# Single substitutions in a minibinder against a Fusobacterium GIY-YIG domain-containing protein

Target sequence: MKYYVYFLRCEDDSIYIGISRNVEKRFQEHLEKKGAKYTKSHPVTKILFSMACESKSEALKLEYFFKSWTKKQKEKFLQKASEEWGRSLYQRKKWEAKEERKKYKKRIDRFSIL

Starting binder sequence: EEEEEEEEELLELLEDENSDFPKAYNKRQRRIMRWIIRKARKKYGGSMKKLKEAAKKGELSDIDKLYLAILAMIEEVNPKAKKAVKKIFGV

A model of the two together, with the target as the first chain:
């Protein structure tokens, strides 16, 4: 049985992190204010991210890890994870290395989605 | 292989109490980071080439994305890690 760690956006722009075996069902529970104490007073708006884990133990470990981040760290990760971040990151690293060597100011990485 | 050496250097930096990491990340965070790095690398048998090819296709798994996020976080904190991360990306 897979568990998921997930991030929700709340109306006050805060981020709620939890685990569940069914993120869509849990999100509906949060929308109906039947979820957690926090989301009853901070209405949820959307699912920002979810990640499958091999066990509940792994999900709890990742939940702690993500909760221990500052809001800035969470936002930075979500920005990159919500786009084609892996491809964009590799292209950005290659672009940055090229710019350092060549001091080339006119070249613009067309895959940079900021 | 060279990629394994760079990963091991990275893991050693995360354990080093004299580095900048204890100021940025506590022991539990660093232990979880090391666990994620090992888990993600195990998936590809240590092949960064396969990871890069998956990225080009938009086929990165969630654990791969988390691995790459951790590399970026590590790079921000420690100049020695920047060199290792640069080699992992093949630049």
């Amino acid at each position: 049985m897979k568990y998921y760690v997930y991030f929700l956006r709340c109306e006050d722009d805060s981020i709620y992190i939890g685990i569940s075996r069914n993120v869509e069902k849990r999100f509906q529970e949060h929308l109906e204010k039947k979820g957690a104490k926090y989301t009853k007073s901070h209405p949820v708006t959307k699912i920002l991210f979810s990640m499958a884990c091999e066990s509940k133990s792994e999900a709890l470990k990742l939940e702690y890890f993500f909760k221990s981040w500052t809001k800035k760290q969470k936002e930075k990760f979500l920005q990159k994870a919500s786009e084609e971040w892996g491809r964009s990151l590799y292209q950005r690293k290659k672009w940055e290395a090229k710019e350092e060597r060549k001091k080339y100011k006119k070249r613009i990485d067309r895959f940079s989605i900021l | 292989e060279e990629e394994e050496e760079e990963e091991e250097e990275l893991l050693e930096l995360l354990e080093d109490e004299n580095s900048d990491f204890p100021k940025a990340y506590n022991k539990r965070q660093r232990r979880i980071m090391r666990w994620i790095i090992r888990k993600a690398r195990k998936k590809y048998g240590g092949s960064m080439k396969k990871l890069k090819e998956a990225a080009k296709k938009g086929e990165l798994s969630d654990i791969d994305k988390l691995y790459l996020a951790i590399l970026a976080m590590i790079e921000e904190v420690n100049p020695k890690a920047k060199k290792a991360v640069k080699k992992i990306f093949g630049v």

The target is a GIY-YIG domain-containing protein from Fusobacterium, possibly a single domain of it. The 91-residue minibinder meets a largely helical site bordered by a strand carrying target Met51. Binder helix 3 lies along target residues Glu54 to Ser68, while binder helix 5 reaches Met51 and the target aromatics Phe65, Phe66, Trp69, Phe77 and Trp85.

All structures and binding outcomes here are computational predictions, not measurements. Each variant is compared with the baseline, the best design up to that point.

## Leu66Lys

Leu66Lys is predicted to bind more weakly, and the starting design remains the baseline. Leu66, in binder helix 5, nestles among target Met51, Phe66 and Phe77. Lysine leaves both rings, touching target Phe49 and Met51 and hydrogen bonding to the Ser50 backbone as the binder moves. A charged side chain probably suits this hydrophobic patch poorly.

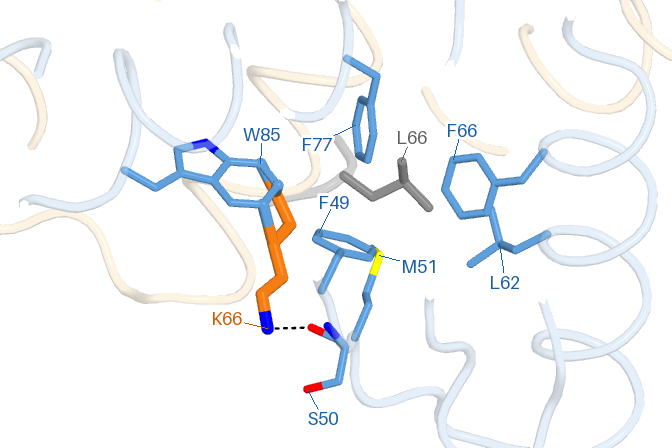
Leu66Lys, with the old side chain in gray, the new one in orange and target residues including Met51, Phe66 and Phe77 in blue. Here and below, any dashes link polar atoms that lie close in one sampled model; the discussion ignores those that don't recur across predictions.

## Asp62Gly

Predicted binding is improved by Asp62Gly, which becomes the baseline. In binder helix 5, aspartate rests against target Met51, whereas glycine only grazes Met51 and Phe49. Binder Lys65 trades target Trp85 for Phe77 and a hydrogen bond to the Ala81 backbone, and binder Tyr25 bonds to target Gln73, although binder Glu76 loses its salt bridge to target Lys76. Removing a carboxylate from beside nonpolar residues may let the helix settle more favorably.

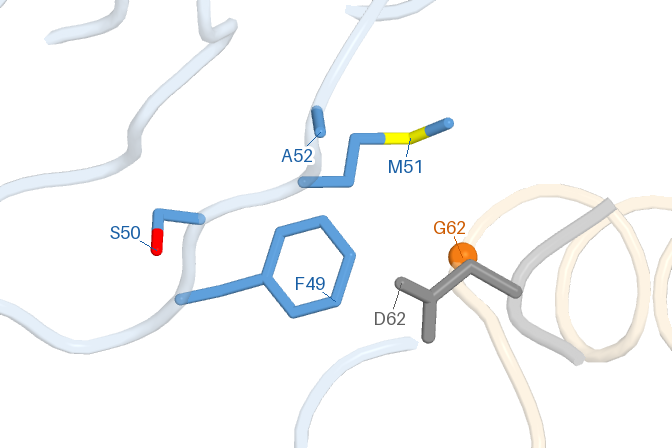
Asp62Gly beside target Phe49, Ser50, Met51 and Ala52.

## Tyr25Asn

Tyr25Asn is expected to reduce affinity sharply and is dropped. The tyrosine, in a binder loop, hydrogen bonds to target Gln73; asparagine bonds instead to the target Ser68 backbone. The binder repositions, and its Lys65 loses both the contact with target Phe77 and the bond to Ala81. That wider rearrangement may cost more than the exchange of hydrogen bonds.

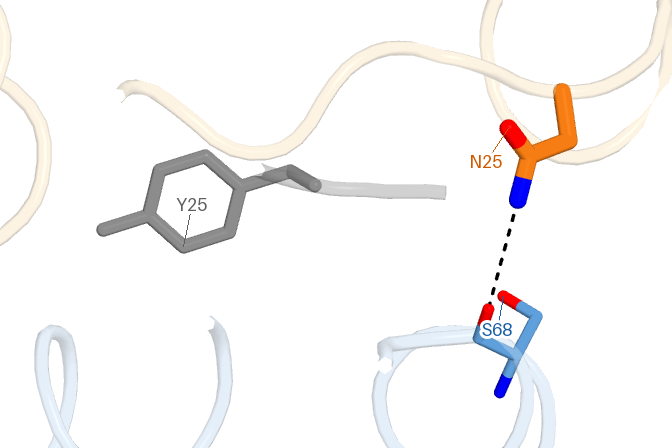
Tyr25Asn near target Ser68, with the old binder overlaid on the new pose.

## Ile32Met

Ile32Met is expected to hurt binding, so isoleucine stays. From binder helix 3, it touches target Lys61, Tyr64 and Phe65. Methionine lets go of Tyr64, and in the altered pose binder Trp35 separates from target Lys61. The compact, branched side chain seems to fit this surface better than a long, flexible one.

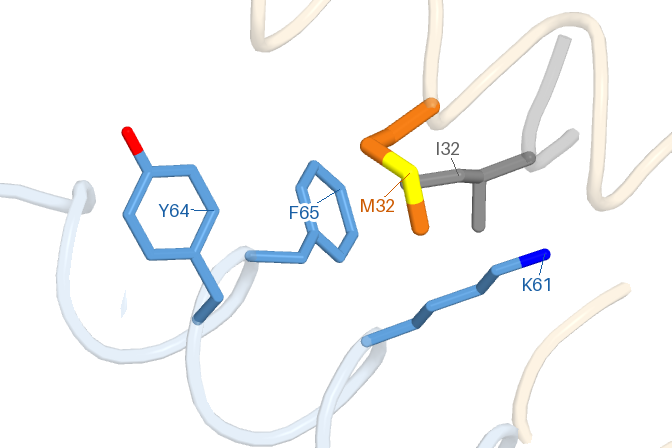
Ile32Met with target Lys61, Tyr64 and Phe65.

## Lys39His

Predicted binding is greatly reduced with Lys39His, and the baseline stands. Lys39, in binder helix 3, forms a salt bridge with target Glu58. Histidine finds no lasting partner, the binder moves, and its Leu66 parts from target Phe65 and Trp69. Shorter and mostly uncharged at neutral pH, histidine is probably a poor match for this acidic edge.

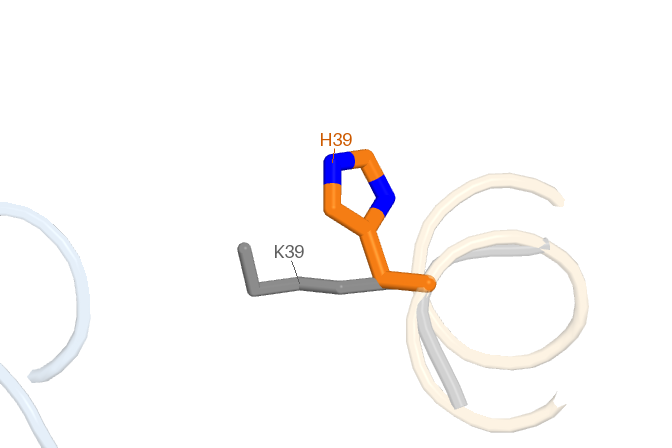
Lys39His, with the old binder overlaid on the new pose and no target residue near enough to draw.

## Ile63Tyr

Ile63Tyr leaves predicted binding essentially unchanged and is not carried forward. Ile63, in binder helix 5, only brushes target Met51. Tyrosine lies against target Met51 and Leu62 and hydrogen bonds to Glu58. The added contacts bring no net benefit, perhaps because taking the hydroxyl out of water offsets them.

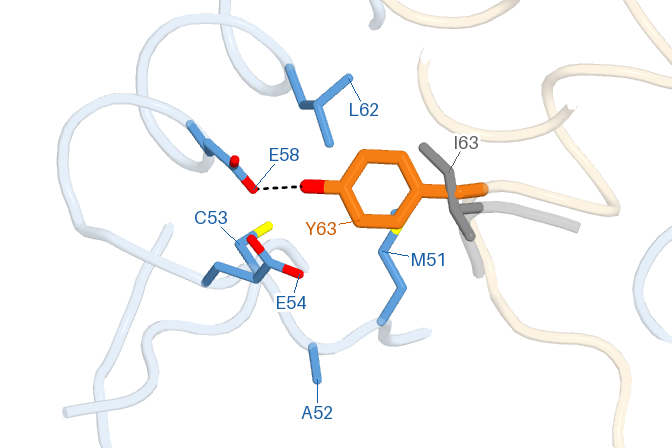
Ile63Tyr among target residues including Met51, Glu58 and Leu62.

## Gln29Arg

Gln29Arg is predicted to be highly damaging and is discarded. Glutamine, in binder helix 3, sits against target Ser68 and hydrogen bonds to it. Arginine bonds to that residue's backbone and leans on target Phe65. The binder is displaced, losing its hydrogen bonds to target Gln73 and Ala81, which suggests that the longer, charged side chain does not fit the original arrangement.

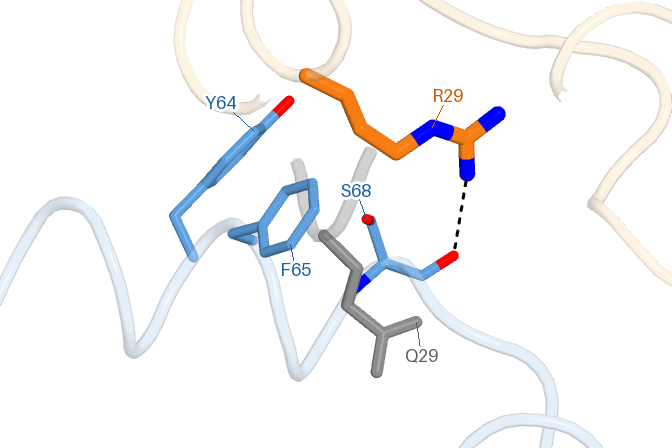
Gln29Arg with target Tyr64, Phe65 and Ser68, the old binder overlaid on the new pose.

## Arg28Leu

With Arg28Leu, the design is predicted to bind more weakly, so arginine is retained. Either side chain reaches target Tyr64 from binder helix 3, but with leucine, binder Ile32 loses that ring and binder Tyr25 loses its bond to target Gln73. Arginine's long chain and polar tip may suit the tyrosine better, though the local contacts do not settle the cause.

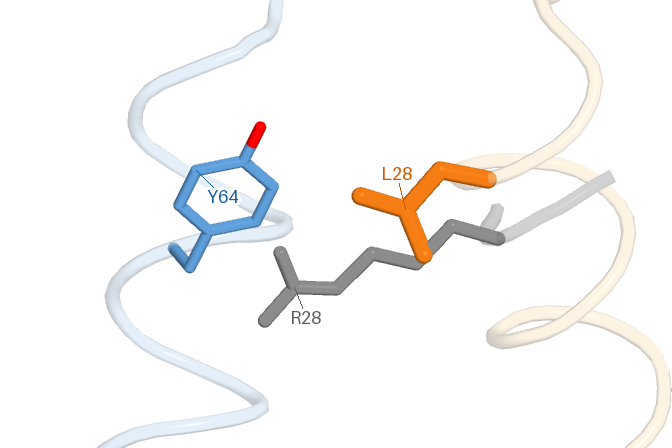
Arg28Leu next to target Tyr64.

## Lys65Arg

Lys65Arg is expected to reduce affinity and is set aside. In binder helix 5, lysine contacts target Phe77 and Ala81 and hydrogen bonds to the Ala81 backbone. Arginine still touches Ala81 but exchanges the other interactions for a salt bridge with target Glu83. Binder Leu66 also loses target Phe65 and Trp69, so the new ion pair apparently fails to repay the lost packing.

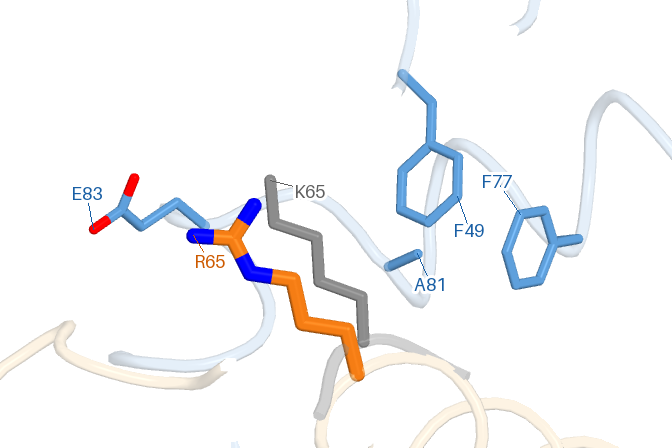
Lys65Arg with target Phe49, Phe77, Ala81 and Glu83.

## Glu75Asp

Glu75Asp is predicted to bind much more weakly, and glutamate stays. From binder helix 5, it forms a salt bridge with target Lys93, despite the like charge of target Glu96 nearby. Aspartate makes no consistent contact, and the binder shifts, drawing its Ile36 off target Leu62. The charge is the same, so the shorter reach or aspartate's lower helix propensity may be responsible.

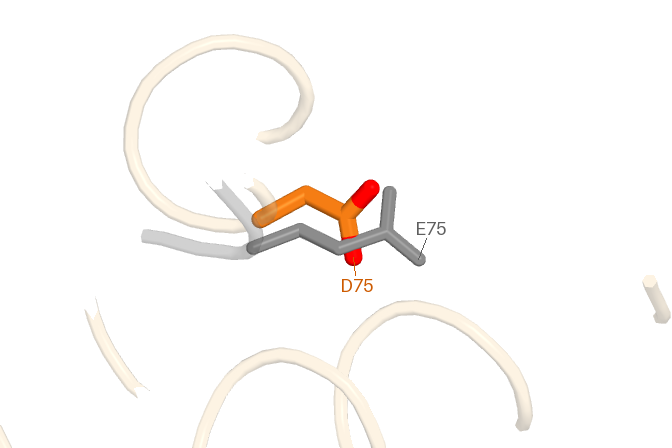
Glu75Asp, with the old binder overlaid on the new pose and no target residue within drawing range.

## Lys39Arg

Predicted binding is reduced by Lys39Arg, which is not kept. Arginine preserves the salt bridge from binder helix 3 to target Glu58, yet binder Lys65 loses target Phe77 and binder Leu66 loses target Phe65 and Trp69. Keeping the charge may explain why the penalty is smaller than with histidine, while the bulkier tip may disturb packing elsewhere.

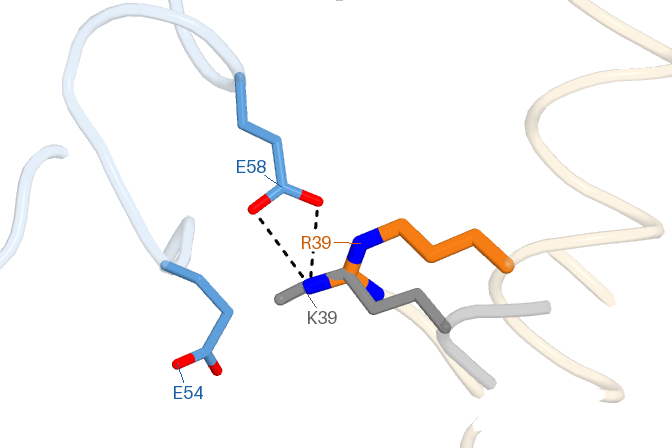
Lys39Arg with target Glu54 and Glu58.

## Lys65Thr

Lys65Thr is predicted to be damaging, leaving the baseline as it is. Threonine touches target Ala81 and Trp85 but lacks lysine's contact with Phe77 and its backbone hydrogen bond. The binder moves, and its Leu66 leaves target Phe65. Arginine gives up the same interactions, suggesting that lysine's particular length and slim shape matter in this part of helix 5.

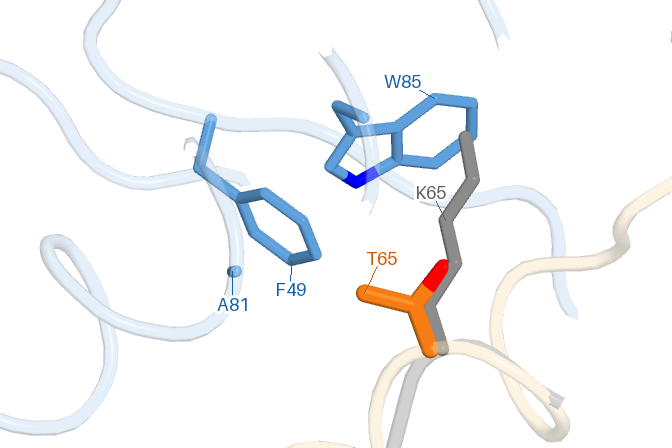
Lys65Thr with target Phe49, Ala81 and Trp85, the old binder overlaid on the new pose.

## Ile32Phe

Ile32Phe is expected to hurt binding severely and is rejected. The ring keeps target Phe65 but abandons Lys61 and Tyr64 for Leu62, Phe66 and Trp69. As the binder resettles, its helix 3 neighbors suffer: Gln29 trades its bond to target Ser68 for one to the backbone, and Trp35 leaves target Glu58. Together with methionine, this suggests that shape matters more here than hydrophobicity alone.

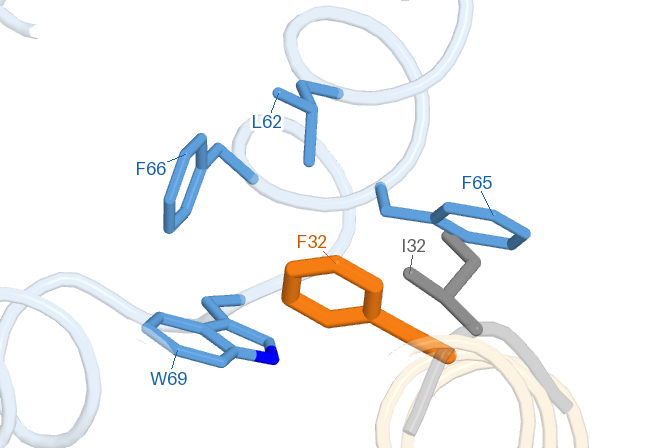
Ile32Phe with target Leu62, Phe65, Phe66 and Trp69, the old binder overlaid on the new pose.

## Met33Tyr

Predicted binding falls steeply with Met33Tyr, so methionine remains. In binder helix 3, it rests on target Phe65. The variant cannot be placed reliably on the target, so its contacts offer no explanation. A rigid ring with a polar tip may simply not fit where flexible methionine does.

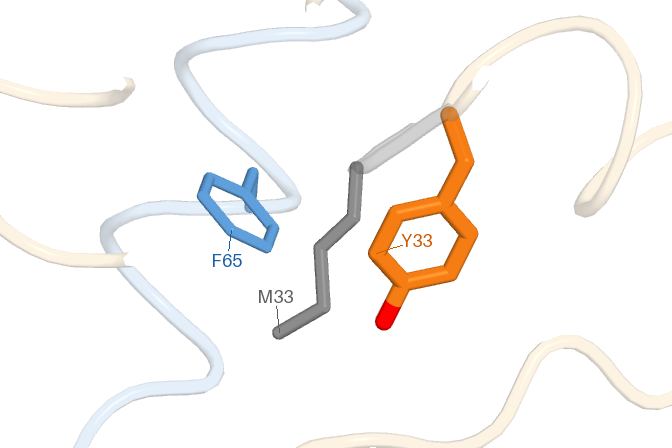
Met33Tyr near target Phe65, with the variant overlaid on the earlier design's pose.

## Ile63Phe

Ile63Phe is predicted to bind more tightly and joins Asp62Gly in the baseline. Where isoleucine only skims target Met51, phenylalanine lies against it, a commonly favorable pairing of an aromatic ring with methionine. Binder Leu60 also gains contact and a backbone hydrogen bond with target Glu83. Given tyrosine's neutral result, helix 5 seems to benefit from a ring without a hydroxyl. The bond from binder Tyr25 to target Gln73 disappears, so it appears dispensable.

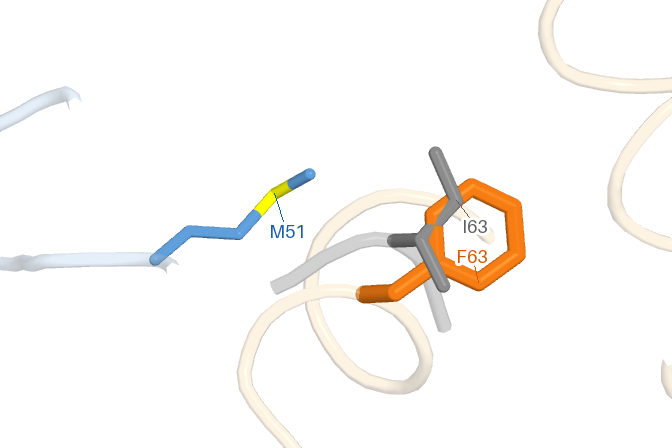
Ile63Phe beside target Met51.

## Lys56Glu

Lys56Glu is predicted to be tolerated, but brings no gain and is not adopted. Neither side chain at this position in binder helix 4 holds a stable contact with the target, which probably explains why reversing the charge matters so little.

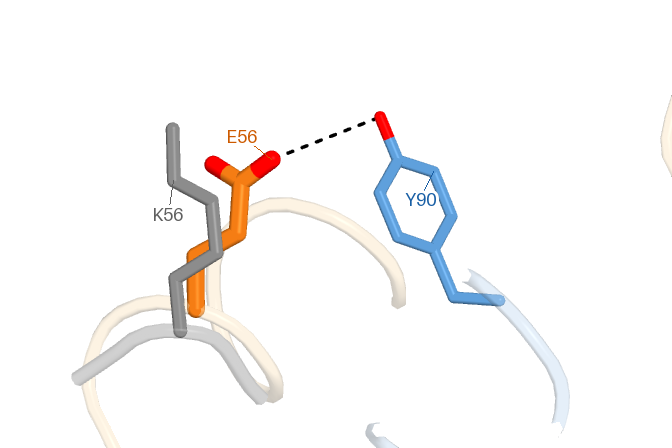
Lys56Glu near target Tyr90.

## Trp35Ser

Predicted binding is about the same with Trp35Ser, and the baseline keeps tryptophan. Its ring extends from binder helix 3 over target Glu58, Lys61 and Leu62, whereas serine scarcely reaches Lys61. The salt bridge from binder Glu75 to target Lys93 also goes. The contacts do not explain why these losses are tolerated.

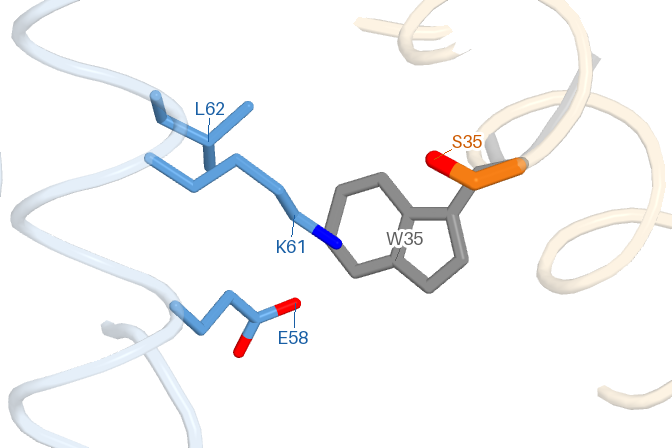
Trp35Ser with target Glu58, Lys61 and Leu62.

## Val91Leu

Val91Leu is expected neither to help nor to hurt, and is left out. Valine, the binder's C-terminal residue, touches target Tyr90, Lys93 and Ala97. Leucine keeps only Lys93, while binder Glu76 gains a salt bridge to target Lys80. These changes may cancel, or the chain end may contribute little.

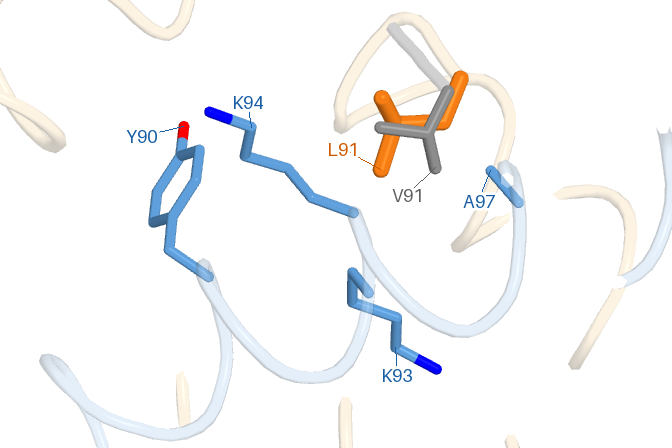
Val91Leu with target Tyr90, Lys93, Lys94 and Ala97.

## Phe63Leu

Phe63Leu is expected to reduce affinity, so phenylalanine stays in binder helix 5. Leucine, like isoleucine, makes only glancing contact with target Met51. Binder Lys65 and Leu66 also lose target Ser82 and Leu62, respectively. This supports the inference that the ring covers Met51 better than either aliphatic side chain.

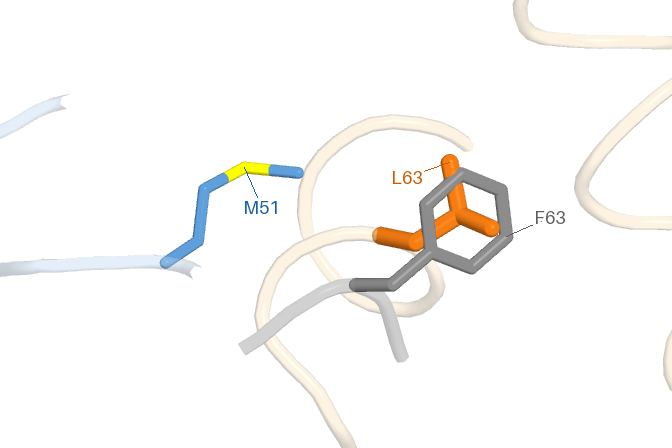
Phe63Leu beside target Met51.

## Final design: Asp62Gly + Ile63Phe

The best design carries Asp62Gly + Ile63Phe. It is predicted to bind much more tightly than the starting design, and its interface is modelled with confidence.

Final binder sequence: EEEEEEEEELLELLEDENSDFPKAYNKRQRRIMRWIIRKARKKYGGSMKKLKEAAKKGELSGFDKLYLAILAMIEEVNPKAKKAVKKIFGV

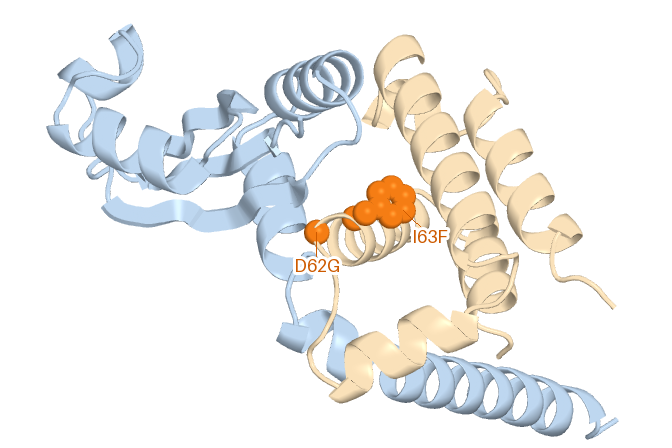
The final complex, with the target in pale blue, the binder in pale orange and the Asp62Gly + Ile63Phe changes as orange spheres.

## What this target wants from a binder

The predictions favor a closely fitted hydrophobic center. In binder helix 3, Ile32, Met33 and the untested Ile36 gather around target Phe65. In helix 5, Leu66 meets target Met51, Leu62, Phe66 and Phe77. Beside target Met51, the preferred binder residues are glycine over aspartate at 62 and phenylalanine at 63.

Around this center, polar side chains appear to need a particular reach. The favored binder residues are Arg28 against target Tyr64, Gln29 at target Ser68, Lys39 by target Glu54 and Glu58, Lys65 near target Ala81, and Glu75 facing target Lys93. Binder Tyr25 is also preferred to asparagine. However, the Tyr25 hydrogen bond and Glu75 salt bridge each vanish in another variant without a net penalty, so those bonds alone may not explain the preferences.

The predictions argue against lysine at binder position 66, the aromatic replacements tried at 32 and 33, and assuming that equal charge makes a swap safe at 39, 65 or 75. Positions 35, 56 and 91 each tolerate the one substitution tried, without a predicted gain.